# Nanobody mutations against a spore cortex-lytic protein

The target is a spore cortex-lytic protein from Oscillospiraceae.

Target sequence: MAATGTILTRVFTSRAQIPVAGATVAFTQRSTEGRHTLLALRVTDANGRTQPVRVGTPDPSASESSGTAEPFAVCDIWVESPGYELLVVENVQIFPNTQTLQELELIPLPEQSATLLPEDPVNVPPQNL

Starting nanobody, numbered sequentially rather than by an antibody scheme: QVQLVETGGGLVQTGGSLRLSCKASGRTDSIYIMGWFRQAPGKERDFVAKIFWDVGYPTYADSVKGRFTISRDNASNMVYLLMNNLKPEDTAVYYCAAGEDIKFLSLRAENVDYWGQGTQVTVSS

Folding the sequences together gives this model.
């Protein structure tokens, strides 16, 4: 008998943890063919948070009795927002009867997104016009 | 390898409608996302719409929301763009695009794996 867990994300930028609203967050699992199967797609709210995603997990009693079964489901999280690098976080564990909050930091792209931009780190939001 | 062929472009009056079609062939089982970009003269290719292949979830550029509809038919490997209430600003070459990778989520042309050859859409005033 399968169980479920939930996952939601909080998406932010910079060391001041400024929330990123309107970011697209894709939750995927790898199929046996190696493709990324889309479980859910969410958009962050004004506080940088997504609505929860329910994910099927192994039954905790089956995991305890076998001693070899994985006690959790695994998903990958992809975050896109204009002006930021595409973020991927792989192999996020989702436990039965548990809500996971995944904190995700987006890194701003250099203004103009040119391949010859300076190497100096910039920790400020991009100026999108 | 995947090949994309667009059809359905043409000349249409302001306020009119046009339906673009894109046939995918080849190794289409590897396609994750399909979509449309457009390029007006002297401009870069801009995102128009995309659709996740397996779940059919559409996403649109702000400039076309409410006027354009993307859809797909997995059985025939077709993606469609229904364009309603066309404006002169919609004049462009429209390109079908496909991605084998979730990176196409970023809505940027450089993340596209396959392009069609394009079809001209001209909206007269």
């Amino acid at each position: 008998m399968a169980a479920t867990g939930t996952i939601l994300t909080r998406v932010f930028t910079s060391r001041a943890q400024i929330p990123v609203a309107g970011a697209t967050v894709a939750f995927t699992q790898r199929s046996t063919e190696g493709r990324h199967t889309l479980l859910a797609l969410r958009v962050t709210d004004a506080n940088g948070r997504t609505q929860p995603v329910r994910v099927g997990t192994p039954d905790p009693s089956a995991s305890e009795s076998s001693g070899t079964a994985e006690p959790f489901a695994v998903c990958d999280i992809w975050v896109e927002s204009p002006g930021y690098e595409l973020l991927v976080v792989e192999n996020v564990q989702i436990f039965p009867n548990t809500q996971t909050l995944q904190e995700l930091e987006l890194i701003p792209l250099p203004e103009q997104s040119a391949t010859l931009l300076p190497e100096d780190p910039v920790n400020v939001p991009p100026q999108n016009l | 390898q995947v090949q994309l062929v667009e059809t359905g472009g043409g000349l249409v009056q302001t306020g009119g409608s046009l339906r673009l079609s894109c046939k995918a062939s080849g190794r289409t089982d590897s396609i994750y996302i399909m979509g449309w970009f457009r390029q007006a003269p002297g401009k870069e290719r801009d995102f128009v719409a995309k659709i996740f292949w397996d779940v059919g979830y559409p996403t649109y550029a702000d400039s076309v929301k409410g006027r354009f509809t993307i859809s797909r038919d997995n059985a025939s490997n077709m993606v469609y763009l229904l364009m309603n209430n066309l404006k002169p600003e919609d004049t462009a070459v429209y390109y079908c695009a496909a991605g084998e990778d979730i990176k196409f989520l970023s809505l940027r042309a450089e993340n596209v794996d396959y392009w069609g050859q394009g079809t001209q859409v001209t909206v007269s005033s």

All structures and binding outcomes here are model predictions, and experiments might show something different.

## CDR1 and CDR3 near target His36 and Trp78

Q: The binder's Ile102, in CDR3, rests against target Ala26 and Trp78. What's the verdict on I102L?

A: Neutral. Predicted binding is about the same, so the starting design stays. In a shifted pose, Leu102 keeps Trp78 and trades Ala26 for target Thr28, while binder Val55 reaches target Leu38. Either aliphatic side chain seems able to cover the tryptophan.

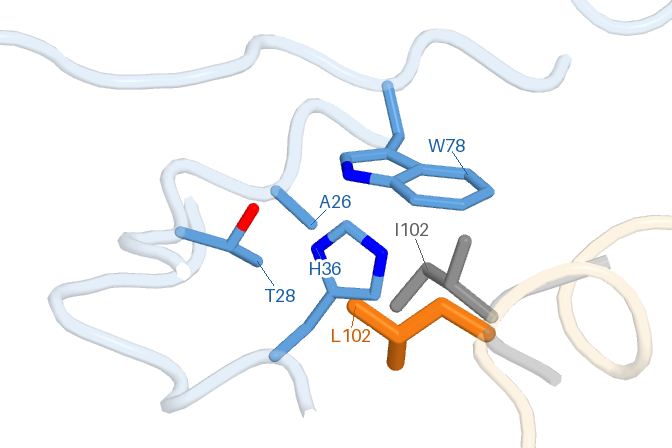
I102L, with the old side chain gray, the new one orange, and target Ala26, Thr28, His36 and Trp78 blue. These views use one predicted model apiece and draw its polar contacts as dashes; the text counts only contacts that most of the models share.

Q: Binder Tyr32, in CDR1, lies against target His36 and hydrogen-bonds to its backbone. In CDR3, Asp101 has no steady contact and Ser106 grazes target Glu80. Is Y32W+D101W+S106N a help, a hindrance, or neither?

A: A predicted hindrance. The candidate cannot be placed reliably on the target. Losing the tyrosine's hydrogen bond or accommodating two bulky tryptophans could be responsible, but neither effect is isolated.

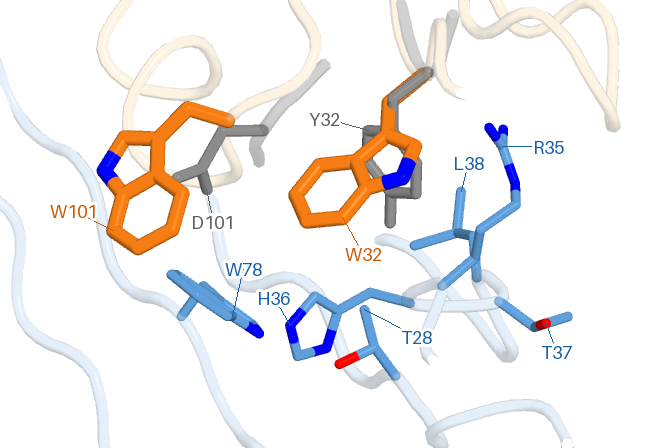
Y32W and D101W laid onto the earlier design's pose, near target Arg35, His36, Leu38 and Trp78.

Q: Y32S+G99L+D101R replaces the same tyrosine beside target His36, plus two CDR3 residues without steady contacts. Is it a downgrade from the best design so far?

A: Yes, a predicted downgrade. No dependable pose emerges, so contacts cannot show which mutation is at fault.

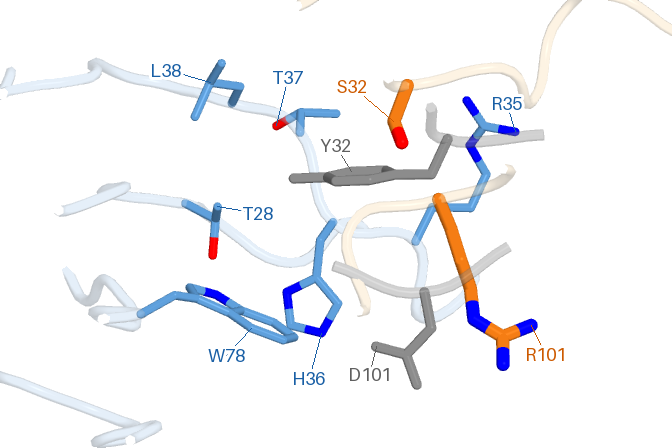
Y32S and D101R, with target Arg35, His36, Leu38 and Trp78.

## The target strand from Arg35 to Leu41

Q: In the binder's CDR2, Tyr57 touches target Leu41. Neither its neighbour Val55 nor Gly99 in CDR3 makes steady contact. What is the net effect of V55I+Y57D+G99M?

A: A net gain in predicted binding, and this becomes the best design so far. The pose shifts: Ile55 meets target Leu38, Asp57 still touches Leu41, and Met99 has no steady partner. Binder Asp54 now lies against Leu38 and hydrogen-bonds to its backbone, and binder Leu105 gains target Ala26. Isoleucine's extra carbon plausibly helps cover the strand's hydrophobic surface, though the gain belongs to the mutations as a set.

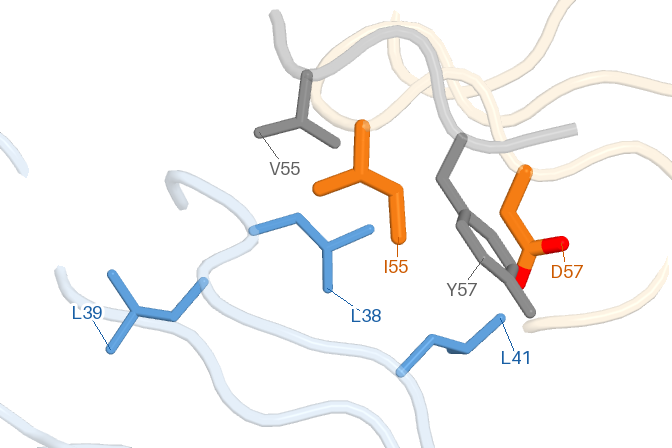
V55I and Y57D, with target Leu38, Leu39 and Leu41.

Q: In this pose, binder Tyr32 leans on target Leu38. In which direction does Y32S alone shift affinity?

A: Upward; predicted affinity rises, and the mutation is kept. Ser32 makes no steady contact, but the binder repositions. Its Asp29 exchanges a backbone hydrogen bond to target Arg35 for a salt bridge, its Asp101 touches that arginine, and its Ile55 reaches target Ala40. Removing the ring may let the surrounding loops settle better. The earlier loss with Y32S therefore probably reflects its companion mutations or the different background.

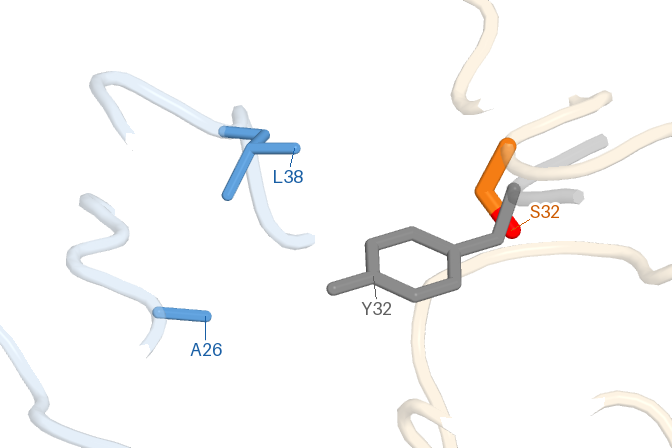
Y32S, with target Ala26 and Leu38.

## CDR3 around target Trp78 and Glu80

Q: Binder Ile102 now contacts target His36, Leu38 and Trp78, and binder Phe104 contacts target Leu86. What's the verdict on I102L+F104G?

A: Favourable: modelled binding improves, and both mutations carry forward. Leu102 keeps only Trp78, Gly104 merely brushes target Trp78, Glu80 and Leu86, and binder Asp29 loses its salt bridge. These contacts do not explain the gain. Glycine might let CDR3 bend more comfortably, but I102L was neutral in a different background, so F104G cannot take sole credit.

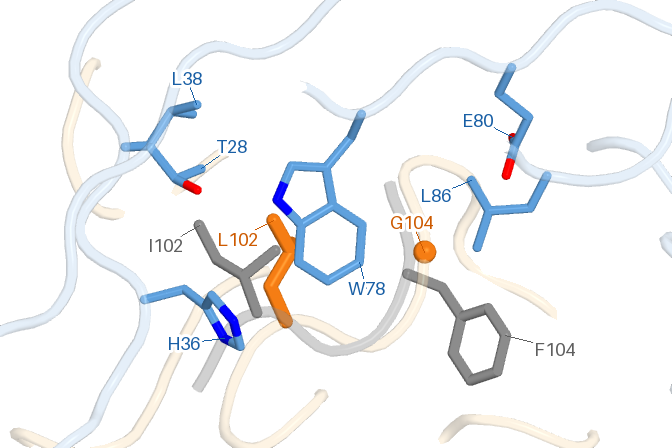
I102L and F104G, with target His36, Leu38, Trp78, Glu80 and Leu86.

Q: Binder Asp29 makes a backbone hydrogen bond to target Arg35, Pro58 in CDR2 has no steady contact, and Ser106 hydrogen-bonds to target Glu80 through backbone and side chain. Does D29P+P58T+S106F help, hinder, or do neither?

A: It greatly hinders predicted binding and is dropped. There is no reliable pose to inspect. Adding one proline and removing another could reshape the loops, and phenylalanine lacks serine's hydroxyl, but this candidate cannot separate those effects.

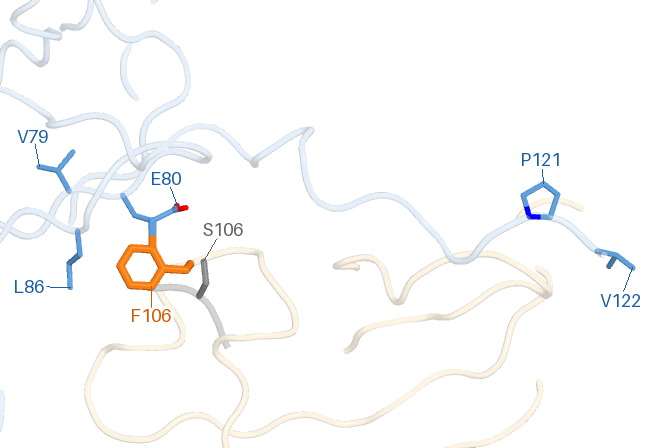
S106F, with target Val79, Glu80, Leu86, Pro121 and Val122.

Q: Binder Asp54 forms a salt bridge with target Arg35 and holds target Leu38 by packing and a hydrogen bond. Binder Leu105 nestles among target Thr24, Ala26, Trp78 and Glu80, with a backbone hydrogen bond to Glu80, which binder Arg108 grazes. Should D54E+L105H+R108D be considered a downgrade?

A: Yes, a large predicted downgrade, with no convincing placement. Each mutation is suspect: glutamate lengthens a well-connected side chain, histidine brings polarity into a largely hydrophobic site, and aspartate puts negative charge near Glu80.

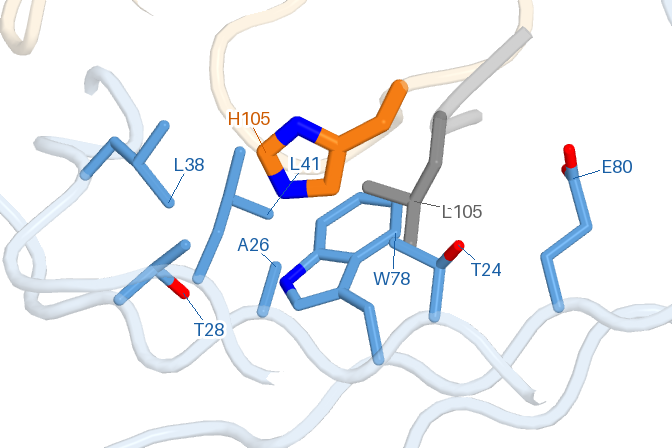
L105H laid onto the earlier design's pose, among target Thr24, Ala26, Trp78 and Glu80.

Q: L105I changes only that leucine, seated among target Thr24, Ala26, Trp78 and Glu80. What is the net effect?

A: A net loss in predicted binding, so leucine stays. Ile105 retains those contacts and the backbone hydrogen bond, and even adds target Val25 and Val79, so the contacts do not account for the loss. Isoleucine branches closer to the backbone, which may strain the loop or fit the site less comfortably.

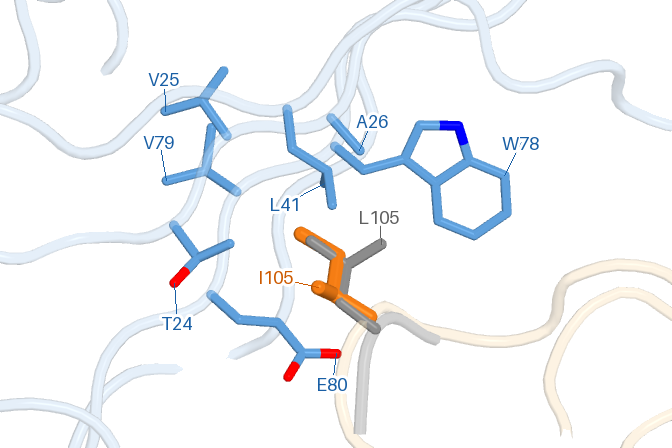
L105I, with target Thr24, Val25, Ala26, Trp78, Val79 and Glu80.

## The flanks at target Arg35 and Glu80

Q: Binder Asp29 and Ser106 still hydrogen-bond to target Arg35 and Glu80 respectively, and Glu100 in CDR3 has no steady partner. Which way does D29P+E100V+S106F move affinity?

A: Upward; computed affinity rises, giving a new best design so far. In a shifted pose, Phe106 spreads over target Glu80, Ser81, Pro82, Pro118, Asp120 and Val122, where the prolines and valine offer a ring nonpolar surface. Pro29 keeps the backbone bond to Arg35, binder Ile31 adds another, and Val100 makes no steady contact. Binder Leu105 gains target Val25 and Val79, while binder Asp101 releases target Arg35 and His36.

D29P and S106F fared far worse alongside P58T. This suggests that losing Pro58 is harmful, that E100V helps, or both, although neither position steadily touches the target.

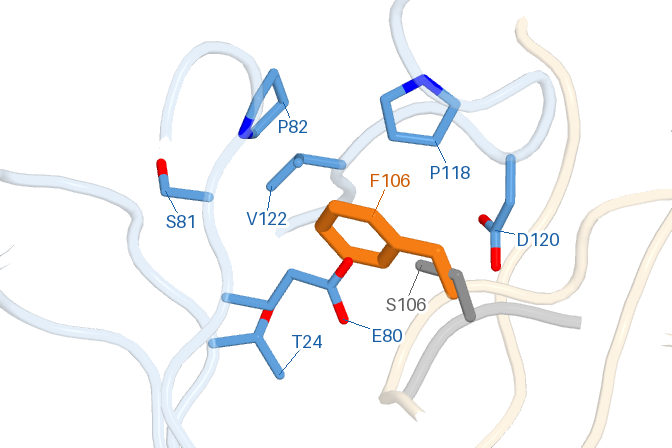
S106F, with target Glu80, Ser81, Pro82, Pro118, Asp120 and Val122.

Q: Binder Pro29 and Leu107 make backbone hydrogen bonds to target Arg35 and Asp120 respectively, and binder Gly104 skims target Trp78, Glu80 and Leu86. What's the verdict on P29R+G104I+L107N?

A: Unfavourable, with much weaker predicted binding and no trustworthy pose. The new arginine may repel Arg35, or isoleucine may restrict the CDR3 backbone, but the cause is unresolved.

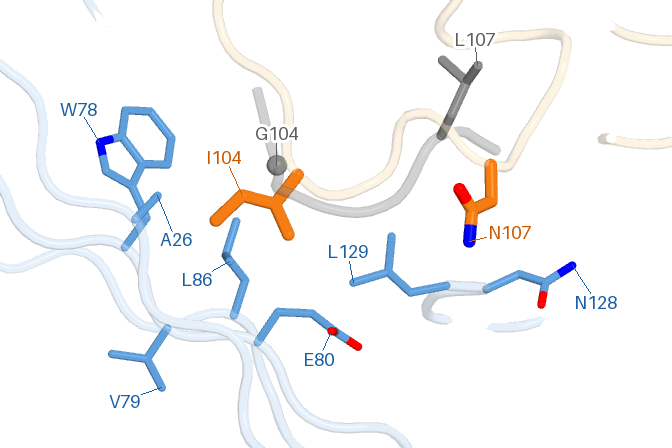
G104I and L107N, with target Trp78, Glu80, Leu86, Asn128 and Leu129.

Q: In CDR1, Ile31 has a backbone hydrogen bond to target Arg35. In CDR3, Lys103 only just reaches target Trp78 and Leu86. Is I31T+K103Y a help, a hindrance, or neither?

A: A severe hindrance to modelled binding, leaving the pose uncertain. The modest original contacts do not explain so large a drop; perhaps these side chains support the shapes of their loops.

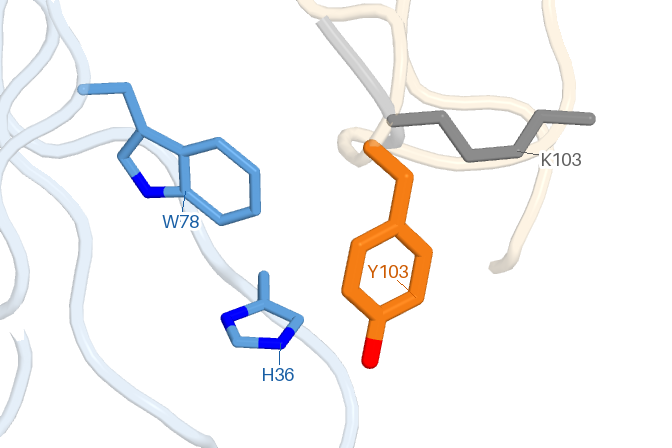
K103Y, with target His36 and Trp78.

Q: Binder Asp54 pairs with target Arg35, touches target Thr37 and Leu38, and hydrogen-bonds to the Leu38 backbone. Binder Phe106 covers the patch around target Pro82 and Pro118. Is D54W+F106T a downgrade?

A: Yes, a steep predicted downgrade. Trp54 lies against target His36, Thr37 and Leu38 without the salt bridge or hydrogen bond. Thr106 hydrogen-bonds to target Glu80 but packs only against Pro118. As the pose shifts, Arg35 gains binder Ser30 and a salt bridge with binder Asp101, but loses its backbone bonds to CDR1. The new contacts apparently cannot replace what is lost on both flanks.

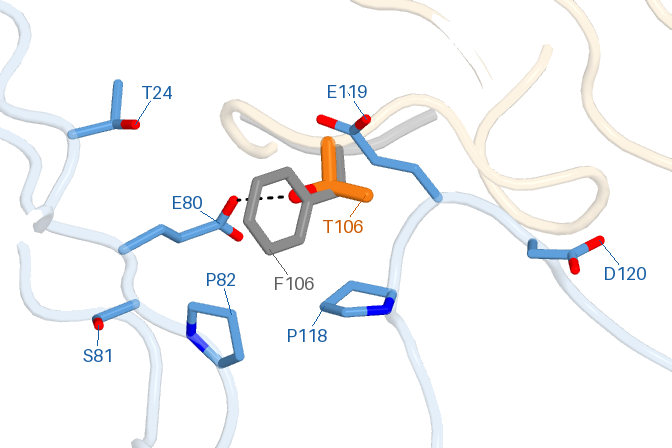
F106T, with target Glu80, Ser81, Pro82, Pro118 and Asp120.

Q: D54E+I55V+F106S alters the same two binder residues, along with Ile55, which rests on target Leu38 and Leu41. What is the net effect?

A: A net loss in expected binding. Val55 keeps both leucines, but Glu54 only grazes Leu38, and Ser106 trades the ring's broad packing for hydrogen bonds to target Glu80. The pose moves, bringing binder Asp101 and Leu102 to target His36 and breaking the CDR1 backbone bonds to target Arg35. Negative charge alone seems insufficient at position 54, although losing Phe106 may matter as much.

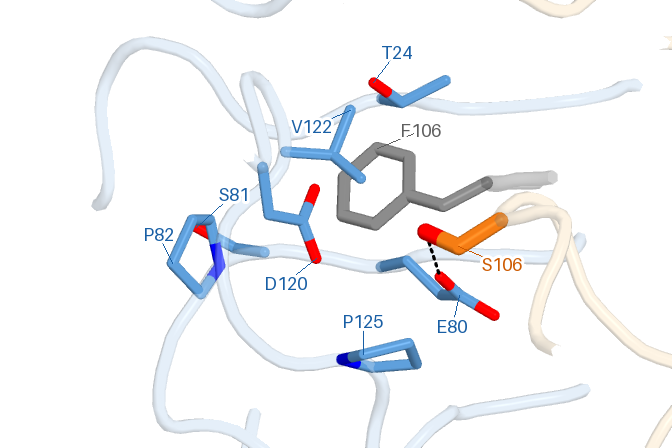
F106S, with target Glu80, Ser81, Pro82, Asp120 and Val122.

Q: Binder Pro29 has its backbone bond to target Arg35, which binder Ser32 brushes, and Gly104 sits lightly by target Trp78, Glu80 and Leu86. In which direction does P29N+S32I+G104V shift affinity?

A: Downward; predicted affinity drops sharply, and no pose is reliable. Like G104I, G104V puts a β-branched residue into CDR3. Since phenylalanine was accommodated there earlier, branching may matter more than size, but both mutations come with others.

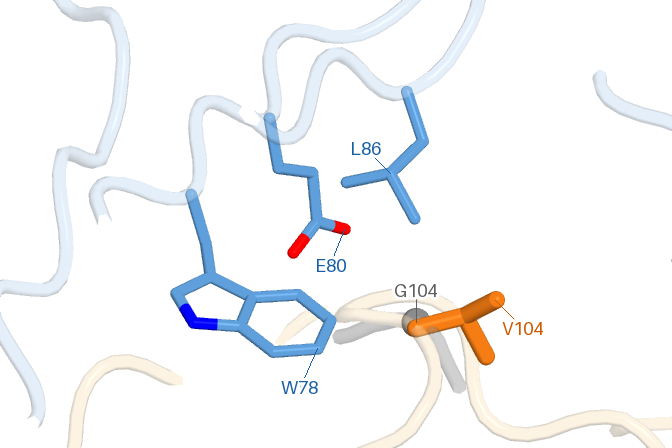
G104V, with target Trp78, Glu80 and Leu86.

## The whole interface

The best design overall carries D29P+Y32S+V55I+Y57D+G99M+E100V+I102L+F104G+S106F. It is predicted to bind far better than the start, with a confidently modelled interface.

Final sequence: QVQLVETGGGLVQTGGSLRLSCKASGRTPSISIMGWFRQAPGKERDFVAKIFWDIGDPTYADSVKGRFTISRDNASNMVYLLMNNLKPEDTAVYYCAAMVDLKGLFLRAENVDYWGQGTQVTVSS

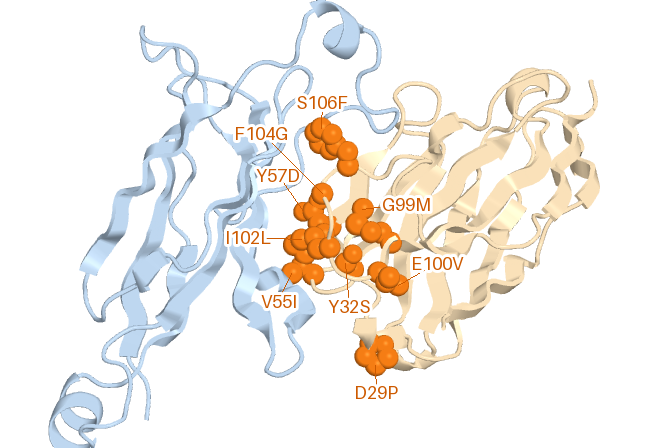
The final complex, with the target pale blue, the binder pale orange, and side chains that differ from the start as orange spheres.

In CDR3, the predictions favor leucine at 105, set against target Ala26 and Trp78, and an aliphatic residue at 102 on the same tryptophan. As parts of combined mutations, they favor glycine at 104 and phenylalanine at 106, the latter on the target's proline and valine patch. Nearby acidic residues pair with basic ones in the final model: target Glu80 with binder Arg108, and target Asp120 with binder Lys50. Framework Phe47 covers target Glu119 through Pro121.

Along the target strand from Arg35 to Leu41, they favor aspartate at binder position 54, which engages both Arg35 and the Leu38 backbone. Hydrophobic side chains at 52 and 55 cover Leu38 and Leu41, while CDR1 does best with a small residue at 32 and backbone bonds from 29 and 31 to Arg35.

The predictions disfavor isoleucine at 105. Less certainly, because these mutations come in groups, they argue against histidine there, β-branching at 104, an acid at 108, longer side chains at 54, and replacing binder Ile31, Pro58 or Lys103.